# Mutating a minibinder against the S1 motif domain of polyribonucleotide nucleotidyltransferase

The target is the S1 motif domain of polyribonucleotide nucleotidyltransferase from Nostoc punctiforme.

Target sequence: GDVYAGRITRIIPIGAFVEFLPGKEGMIHISQLADYRVGKVEDEVAVGDEVIIKVREIDNKGRINLTRL

Starting binder: SSIDDFVDKERLVRRSAEILRRYDPELARLWLKQPKGVRPSQVQMTINVILVGAGVDEKKKDEIMREVDRVADEILEEARAKRRAAQQ

In silico complex, binder last:
Amino acid sequence: GDVYAGRITRIIPIGAFVEFLPGKEGMIHISQLADYRVGKVEDEVAVGDEVIIKVREIDNKGRINLTRL
Amino acid sequence: SSIDDFVDKERLVRRSAEILRRYDPELARLWLKQPKGVRPSQVQMTINVILVGAGVDEKKKDEIMREVDRVADEILEEARAKRRAAQQ
């Protein structure tokens, strides 16, 4: 599948926002950060981190779900 | 100024929670833990991700998001009007 290098822009309890193309933002749900249970998003990533991600889903309004798995 | 500066975020958060609560109180509870770190322009994406993560089926998710989008669009139009007025 399509793999992108993105940058963490914001962290909230349920996940992290990532900019992975100019003007393109998606979100990684906490369950998609690692193949083990993650208790807090901030234990796995920090704002400014470069992450390798894939597009998991794009809905009919262009809302982009990302995964690190 | 970003449109986010003109959005009534409290209203957007509250109205979205009201919609989610009608379908499943647990979804509303989970959403209400998020708003501090969410910009107004990110609310709909956050809610969509919550629904996907909770395993809500596609048809139900579309129904919920249509309601959220309607409320968000109303509030965003009010914000655009405020921004236009502030630029005069």

Every structure and binding outcome here is computed, and none comes from a measurement.

## Helices 2 and 3 against the hydrophobic surface

The binder mutant Lys33Tyr+Gln34Phe+Val38Pro+Thr46Ile is predicted to bind far worse than its parent, the starting design. No reliable complex emerges. In the parent, Gln34 on helix 2 hydrogen-bonds to the backbone of target Ile14, and loop residue Val38 rests on target Ile12. Phenylalanine cannot make that bond, though any of the mutations could be responsible.

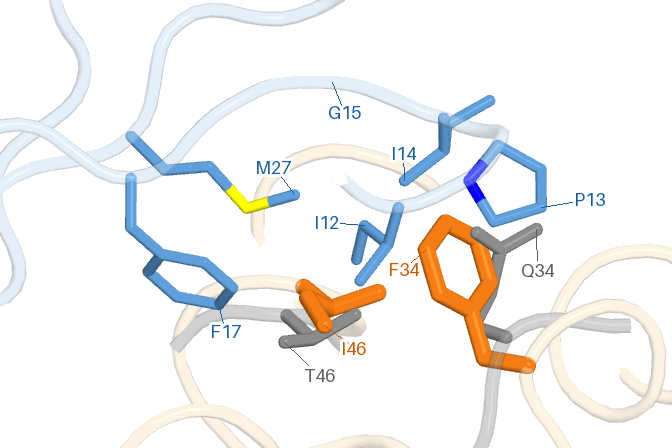
Gln34Phe and Thr46Ile overlaid on the parent's pose near target Ile12, Ile14 and Phe17, with old side chains gray, new ones orange and target residues blue. These views use one predicted model apiece and draw its polar contacts as dashes; only those that persist from model to model count as bonds in the text.

Val49Trp alone sharply reduces predicted binding. The valine, on helix 3, sits against target Met27 and His29, whereas the mutant cannot be placed with confidence. An indole is probably too large here.

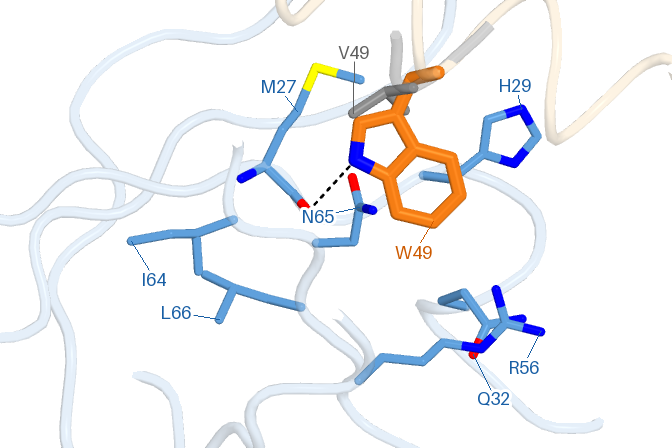
Val49Trp beside target Met27, His29 and Asn65.

Gln42Arg+Met45Leu+Asn48Ser+Met65Glu is predicted to be strongly deleterious. The parent's Gln42 hydrogen-bonds to target Glu25 and joins binder Met45 in covering target Phe17. The mutant has no dependable binding mode, so what replaces these contacts is unknown.

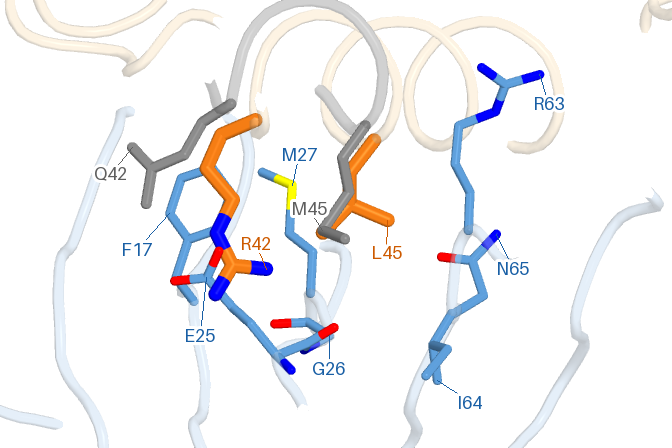
Met45Leu and Gln42Arg on the parent's pose, with target Phe17, Glu25 and Met27.

With Asn48Tyr, predicted binding is reduced. The asparagine on helix 3 only grazes target Asp59 and Arg63, while tyrosine lies against both and hydrogen-bonds to target Glu57. These added contacts do not explain the loss.

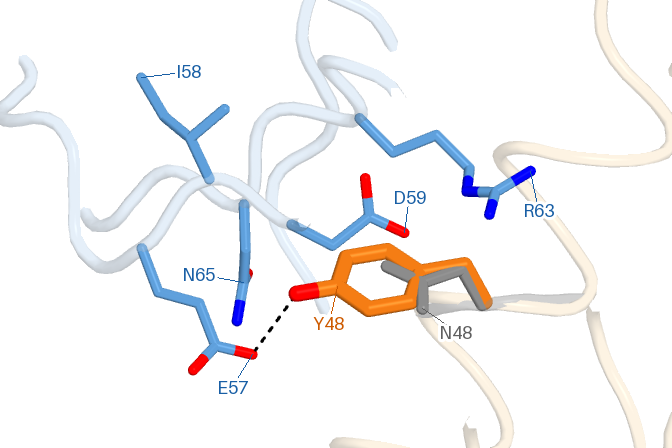
Asn48Tyr near target Glu57, Asp59 and Arg63.

## The target's Ile14 loop and the strands around Met27 and Asn65

Gln34Asn+Pro35Ala+Val52Glu improves predicted binding and becomes the parent. The shorter Asn34 keeps the bond to the target's Ile14 backbone and adds packing against target Ile12. On helix 3, Glu52 forms a salt bridge with target Arg56, which valine hardly reaches, despite the like charge of target Glu57 nearby. Binder position 35 makes no lasting contact either way. Both the closer fit and the ion pair may help, but neither is tested alone.

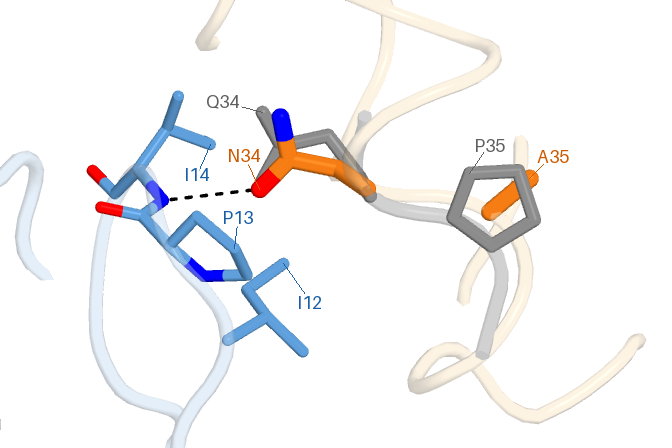
Gln34Asn and Pro35Ala beside target Ile12, Pro13 and Ile14.

Gly37Phe+Val49Thr+Asp69Ser is predicted to bind much worse. It yields no trustworthy complex. In the parent, the Gly37 backbone hydrogen-bonds to target Arg10, and Asp69 on helix 4 pairs with target Arg63. Serine gives up that charge, and phenylalanine may distort a loop shaped by glycine.

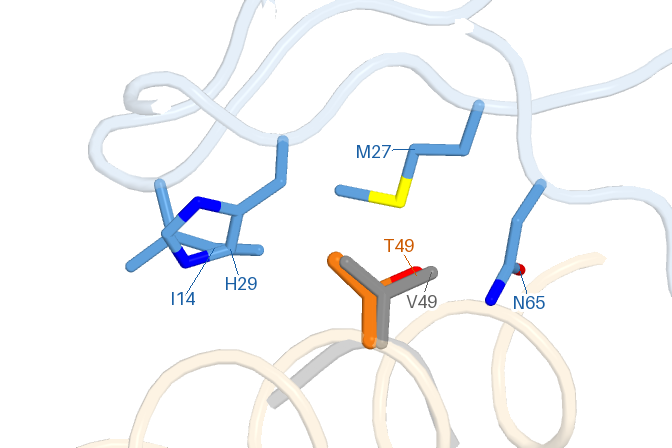
Val49Thr on the parent's pose, near target Ile14, Met27, His29 and Asn65.

Met45Leu, now on its own, is predicted to be beneficial and is carried forward. Leucine retains this helix 3 position's contacts with target Phe17, Gly26 and Met27 and also reaches target Arg63, while binder Asn48 gains a hydrogen bond to target Asn65. A branched, less flexible hydrophobic side chain may seat the helix better. The earlier combination containing this mutation was therefore a poor guide to its value.

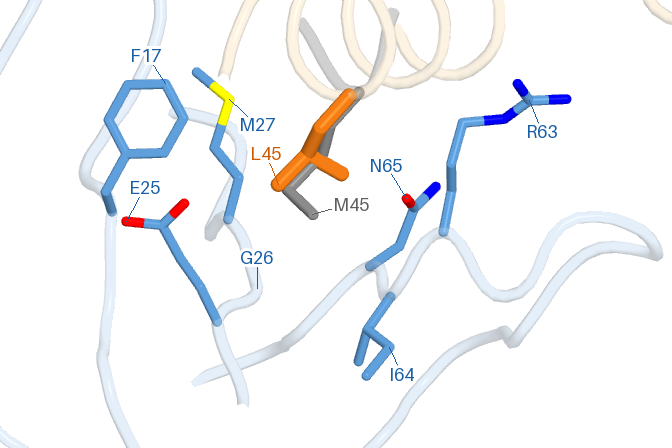
Met45Leu among target Phe17, Gly26, Met27 and Arg63.

For Asn48Tyr+Val49Thr+Asp62Asn, predicted binding is greatly reduced. Tyr48 hydrogen-bonds to target Glu57 instead of Asn65, and Thr49 takes over the Asn65 bond while staying against target Met27 and His29. Binder position 62, on helix 4, has no persistent contact before or after. Nothing here clearly accounts for so large a drop.

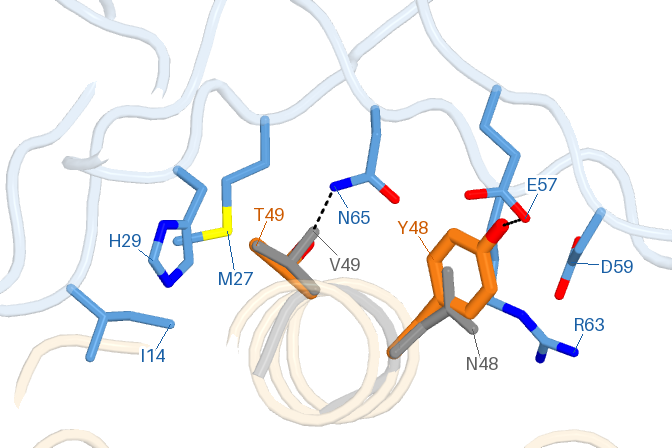
Asn48Tyr and Val49Thr with target Met27, His29, Glu57 and Asn65.

Lys33Glu+Asn48Tyr+Val49Thr+Glu63Arg is predicted to bind better and becomes the parent. Tyr48 lies across target Asp59, Arg63 and Asn65, this time without bonding to target Glu57. Thr49 keeps valine's shape and packing and adds a hydrogen bond to target Asn65. Binder Leu45 and Glu52 extend their packing, although binder Lys61 loses its salt bridge with target Glu57.

The previous mutant shares the changes at 48 and 49, so the opposite outcomes trace to binder positions 33, 62 or 63. Residue 33 merely brushes target Pro13, and the others make no regular contact. An indirect effect of charge is possible, but the contacts do not settle it.

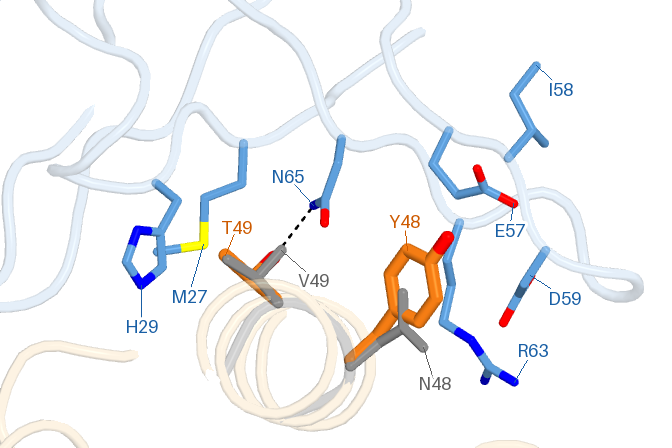
Asn48Tyr and Val49Thr with target Met27, Asp59, Arg63 and Asn65.

## Helix 3 and its polar borders

Lys36Ala+Arg39Leu+Leu45Gln+Tyr48Arg reduces predicted binding. In the binder's loop, residue 36 stays out of steady contact and Leu39 removes a like charge beside target Arg10. Gln45 hydrogen-bonds to the target's Asn65 and Ile64 backbone but covers less of the surface than leucine. Arg48 forms salt bridges with target Glu57 and Asp59, yet sits close to the positive target Arg63. The new polar interactions apparently do not repay the lost packing.

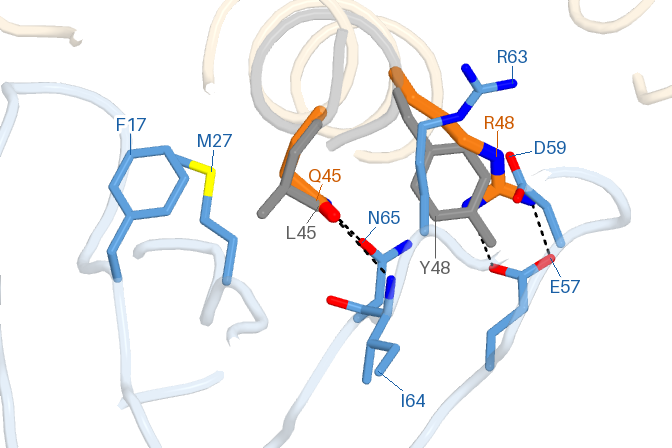
Leu45Gln and Tyr48Arg near target Glu57, Asp59, Arg63, Ile64 and Asn65.

Gln42Glu+Tyr48Phe+Thr49Lys+Lys60Glu is predicted to be highly deleterious. The parent's neutral Gln42 hydrogen-bonds to both Arg10 and Glu25 of the target, whereas glutamate pairs with the first and probably repels the second. Phe48 retains only target Arg63, Lys49 stretches to target Gln32, and binder position 60 has no stable partner. Binder Leu45 also leaves target Phe17, suggesting that the central packing is disturbed.

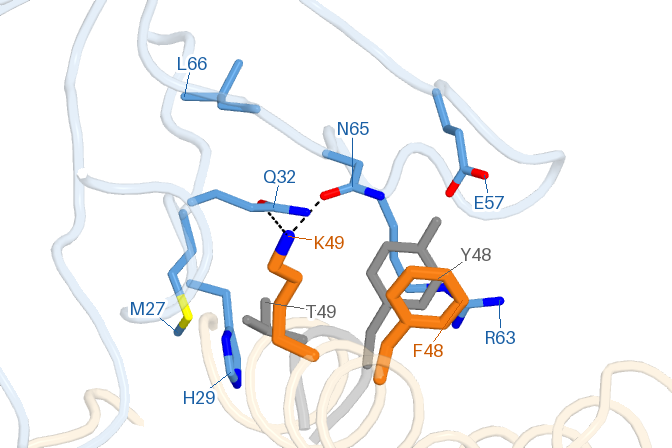
Thr49Lys and Tyr48Phe with target His29, Gln32, Arg63 and Asn65.

Asn34Asp is predicted to bind far worse. Aspartate keeps the same packing on target Ile12, Pro13 and Ile14 and the backbone hydrogen bond, and only the contact between binder Leu45 and target Arg63 disappears. The contacts explain little, but placing a charge against this nonpolar patch may carry a desolvation cost.

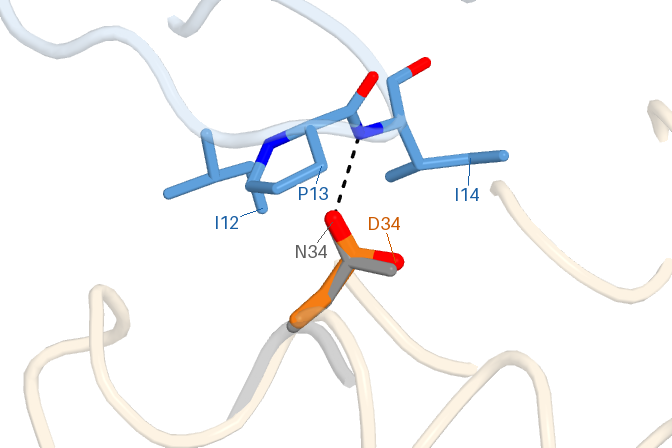
Asn34Asp against target Ile12, Pro13 and Ile14.

With Gln42Ile+Tyr48Phe+Glu52Val, predicted binding is strongly reduced. Ile42 still touches target Phe17 but cannot hydrogen-bond to target Arg10 or Glu25, and Val52 gives up the salt bridge to target Arg56. Phe48 stays packed, while binder Thr49 loses its bond to target Asn65. New salt bridges from binder Arg39 and Lys61 do not appear to compensate.

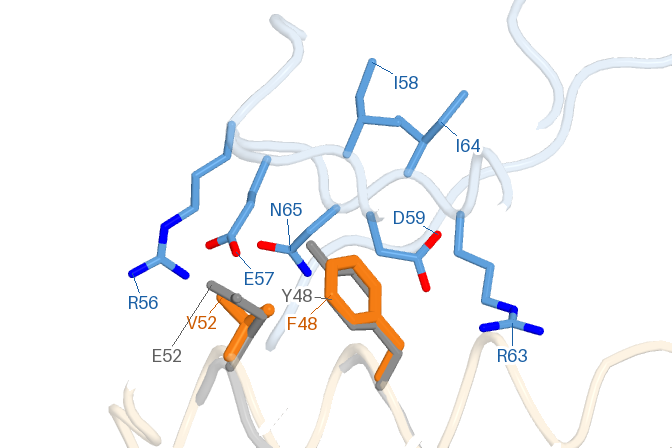
Tyr48Phe and Glu52Val near target Arg56, Glu57, Asp59 and Arg63.

Gln44Trp+Leu45Trp+Tyr48Trp+Met65Tyr is predicted to be severely deleterious. No convincing docked arrangement remains. All these binder positions lie near target Arg63 in the parent, so enlarging them together plausibly overcrowds that site.

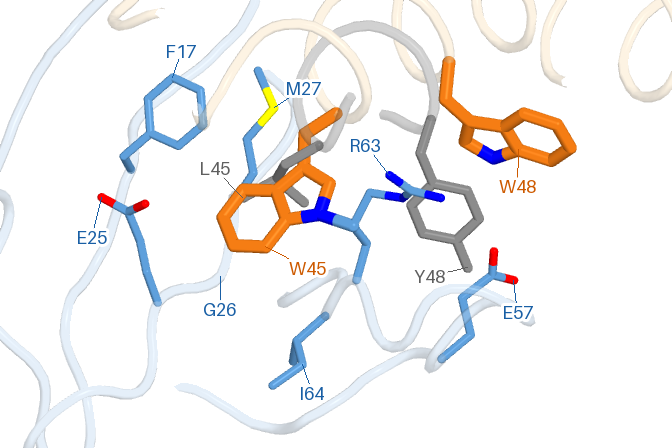
Leu45Trp and Tyr48Trp with target Phe17, Met27 and Arg63.

Arg39Gly+Gln42Glu+Leu45Asn+Tyr48Phe greatly reduces predicted binding. The polar Asn45 loses target Phe17 and only skims the rest of leucine's site. Gly39 nearly lets go of target Arg10, and Glu42 again faces the like charge of target Glu25, though Phe48 remains in contact. Loss of the hydrophobic centre is a likely contributor.

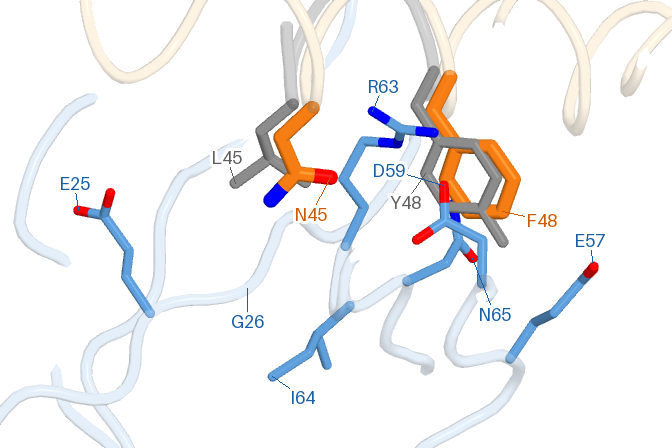
Leu45Asn and Tyr48Phe near target Glu25, Gly26, Asp59 and Arg63.

Gln42Leu+Tyr48Phe+Thr49Trp is predicted to bind much worse. Trp49 keeps threonine's partners, but Phe48 disengages, Leu42 lacks glutamine's hydrogen bonds, and binder Leu45 comes off target Phe17. The indole may be accommodated at its neighbours' expense, consistent with the Val49Trp result.

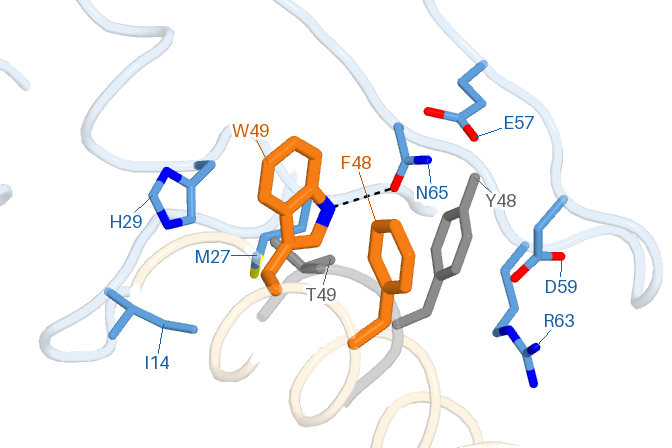
Thr49Trp and Tyr48Phe with target Met27, His29, Arg63 and Asn65.

## Contacts at target Ile14, Arg56 and His29

For Glu33Ile+Asn34Phe+Glu52Arg, predicted binding is sharply reduced. The binder's placement is too uncertain to read new contacts. Binder position 33 is peripheral in the parent, but Phe34 cannot reproduce asparagine's bond to the target backbone, and Arg52 would bring a positive charge to target Arg56.

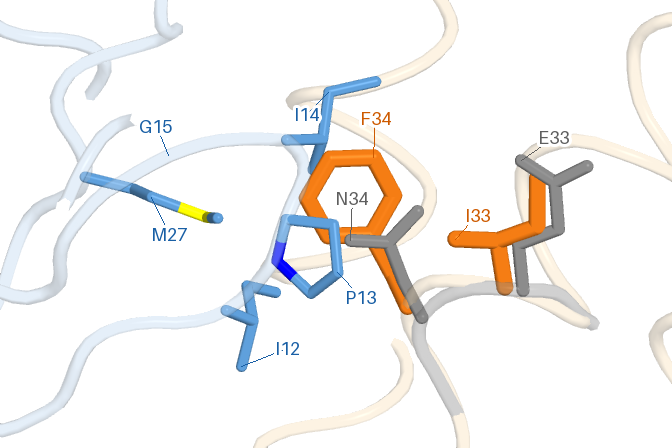
Asn34Phe and Glu33Ile on the parent's pose, beside target Ile12, Pro13 and Ile14.

Thr49Asn is predicted to be strongly deleterious. Asparagine keeps the hydrogen bond to target Asn65 and the contact with target Met27 but loses target His29, and binder Leu45 and Glu52 shed some packing. The bond alone seems insufficient without the compact, beta-branched shape that threonine shares with valine.

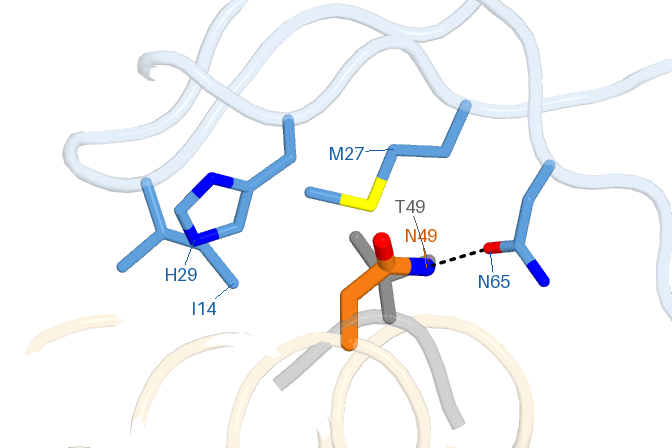
Thr49Asn among target Ile14, Met27, His29 and Asn65.

## The whole interface

The best design carries Lys33Glu+Gln34Asn+Pro35Ala+Met45Leu+Asn48Tyr+Val49Thr+Val52Glu+Glu63Arg. It is predicted to bind far better than the start, with a confidently modelled interface.

Its sequence: SSIDDFVDKERLVRRSAEILRRYDPELARLWLENAKGVRPSQVQLTIYTILEGAGVDEKKKDRIMREVDRVADEILEEARAKRRAAQQ

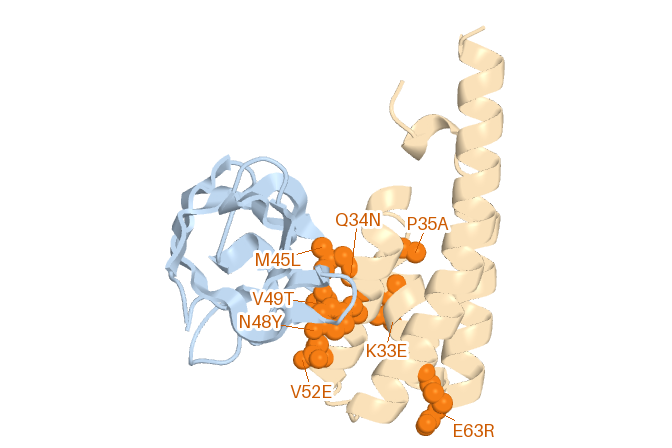
The final complex, with the target pale blue, the binder pale orange and side chains that differ from the start as orange spheres.

The predictions favor an interface carried by binder helix 3, with leucine at 45 over target Phe17, Gly26 and Met27, and a small beta-branched residue at 49 against target Met27 and His29, where threonine can also bond to target Asn65. Around that centre they favor neutral amides: asparagine at 34 for the target's Ile14 backbone, and glutamine at 42 between target Arg10 and Glu25. Acidic residues at binder positions 52 and 69 match target Arg56 and Arg63, although the evidence for 42, 52 and 69 comes only from combined mutations. Binder Val38 and Ile50 cover target Ile12 and Ile14, and tyrosine at 48 suits only some backgrounds.

The predictions disfavor bulky residues or asparagine at binder position 49 and aspartate at 34. Less directly, they argue against phenylalanine at 34, polar or oversized residues at 45, and replacing Gln42. Extra hydrogen bonds and salt bridges are a poor guide to predicted binding when the central packing is given up to make them.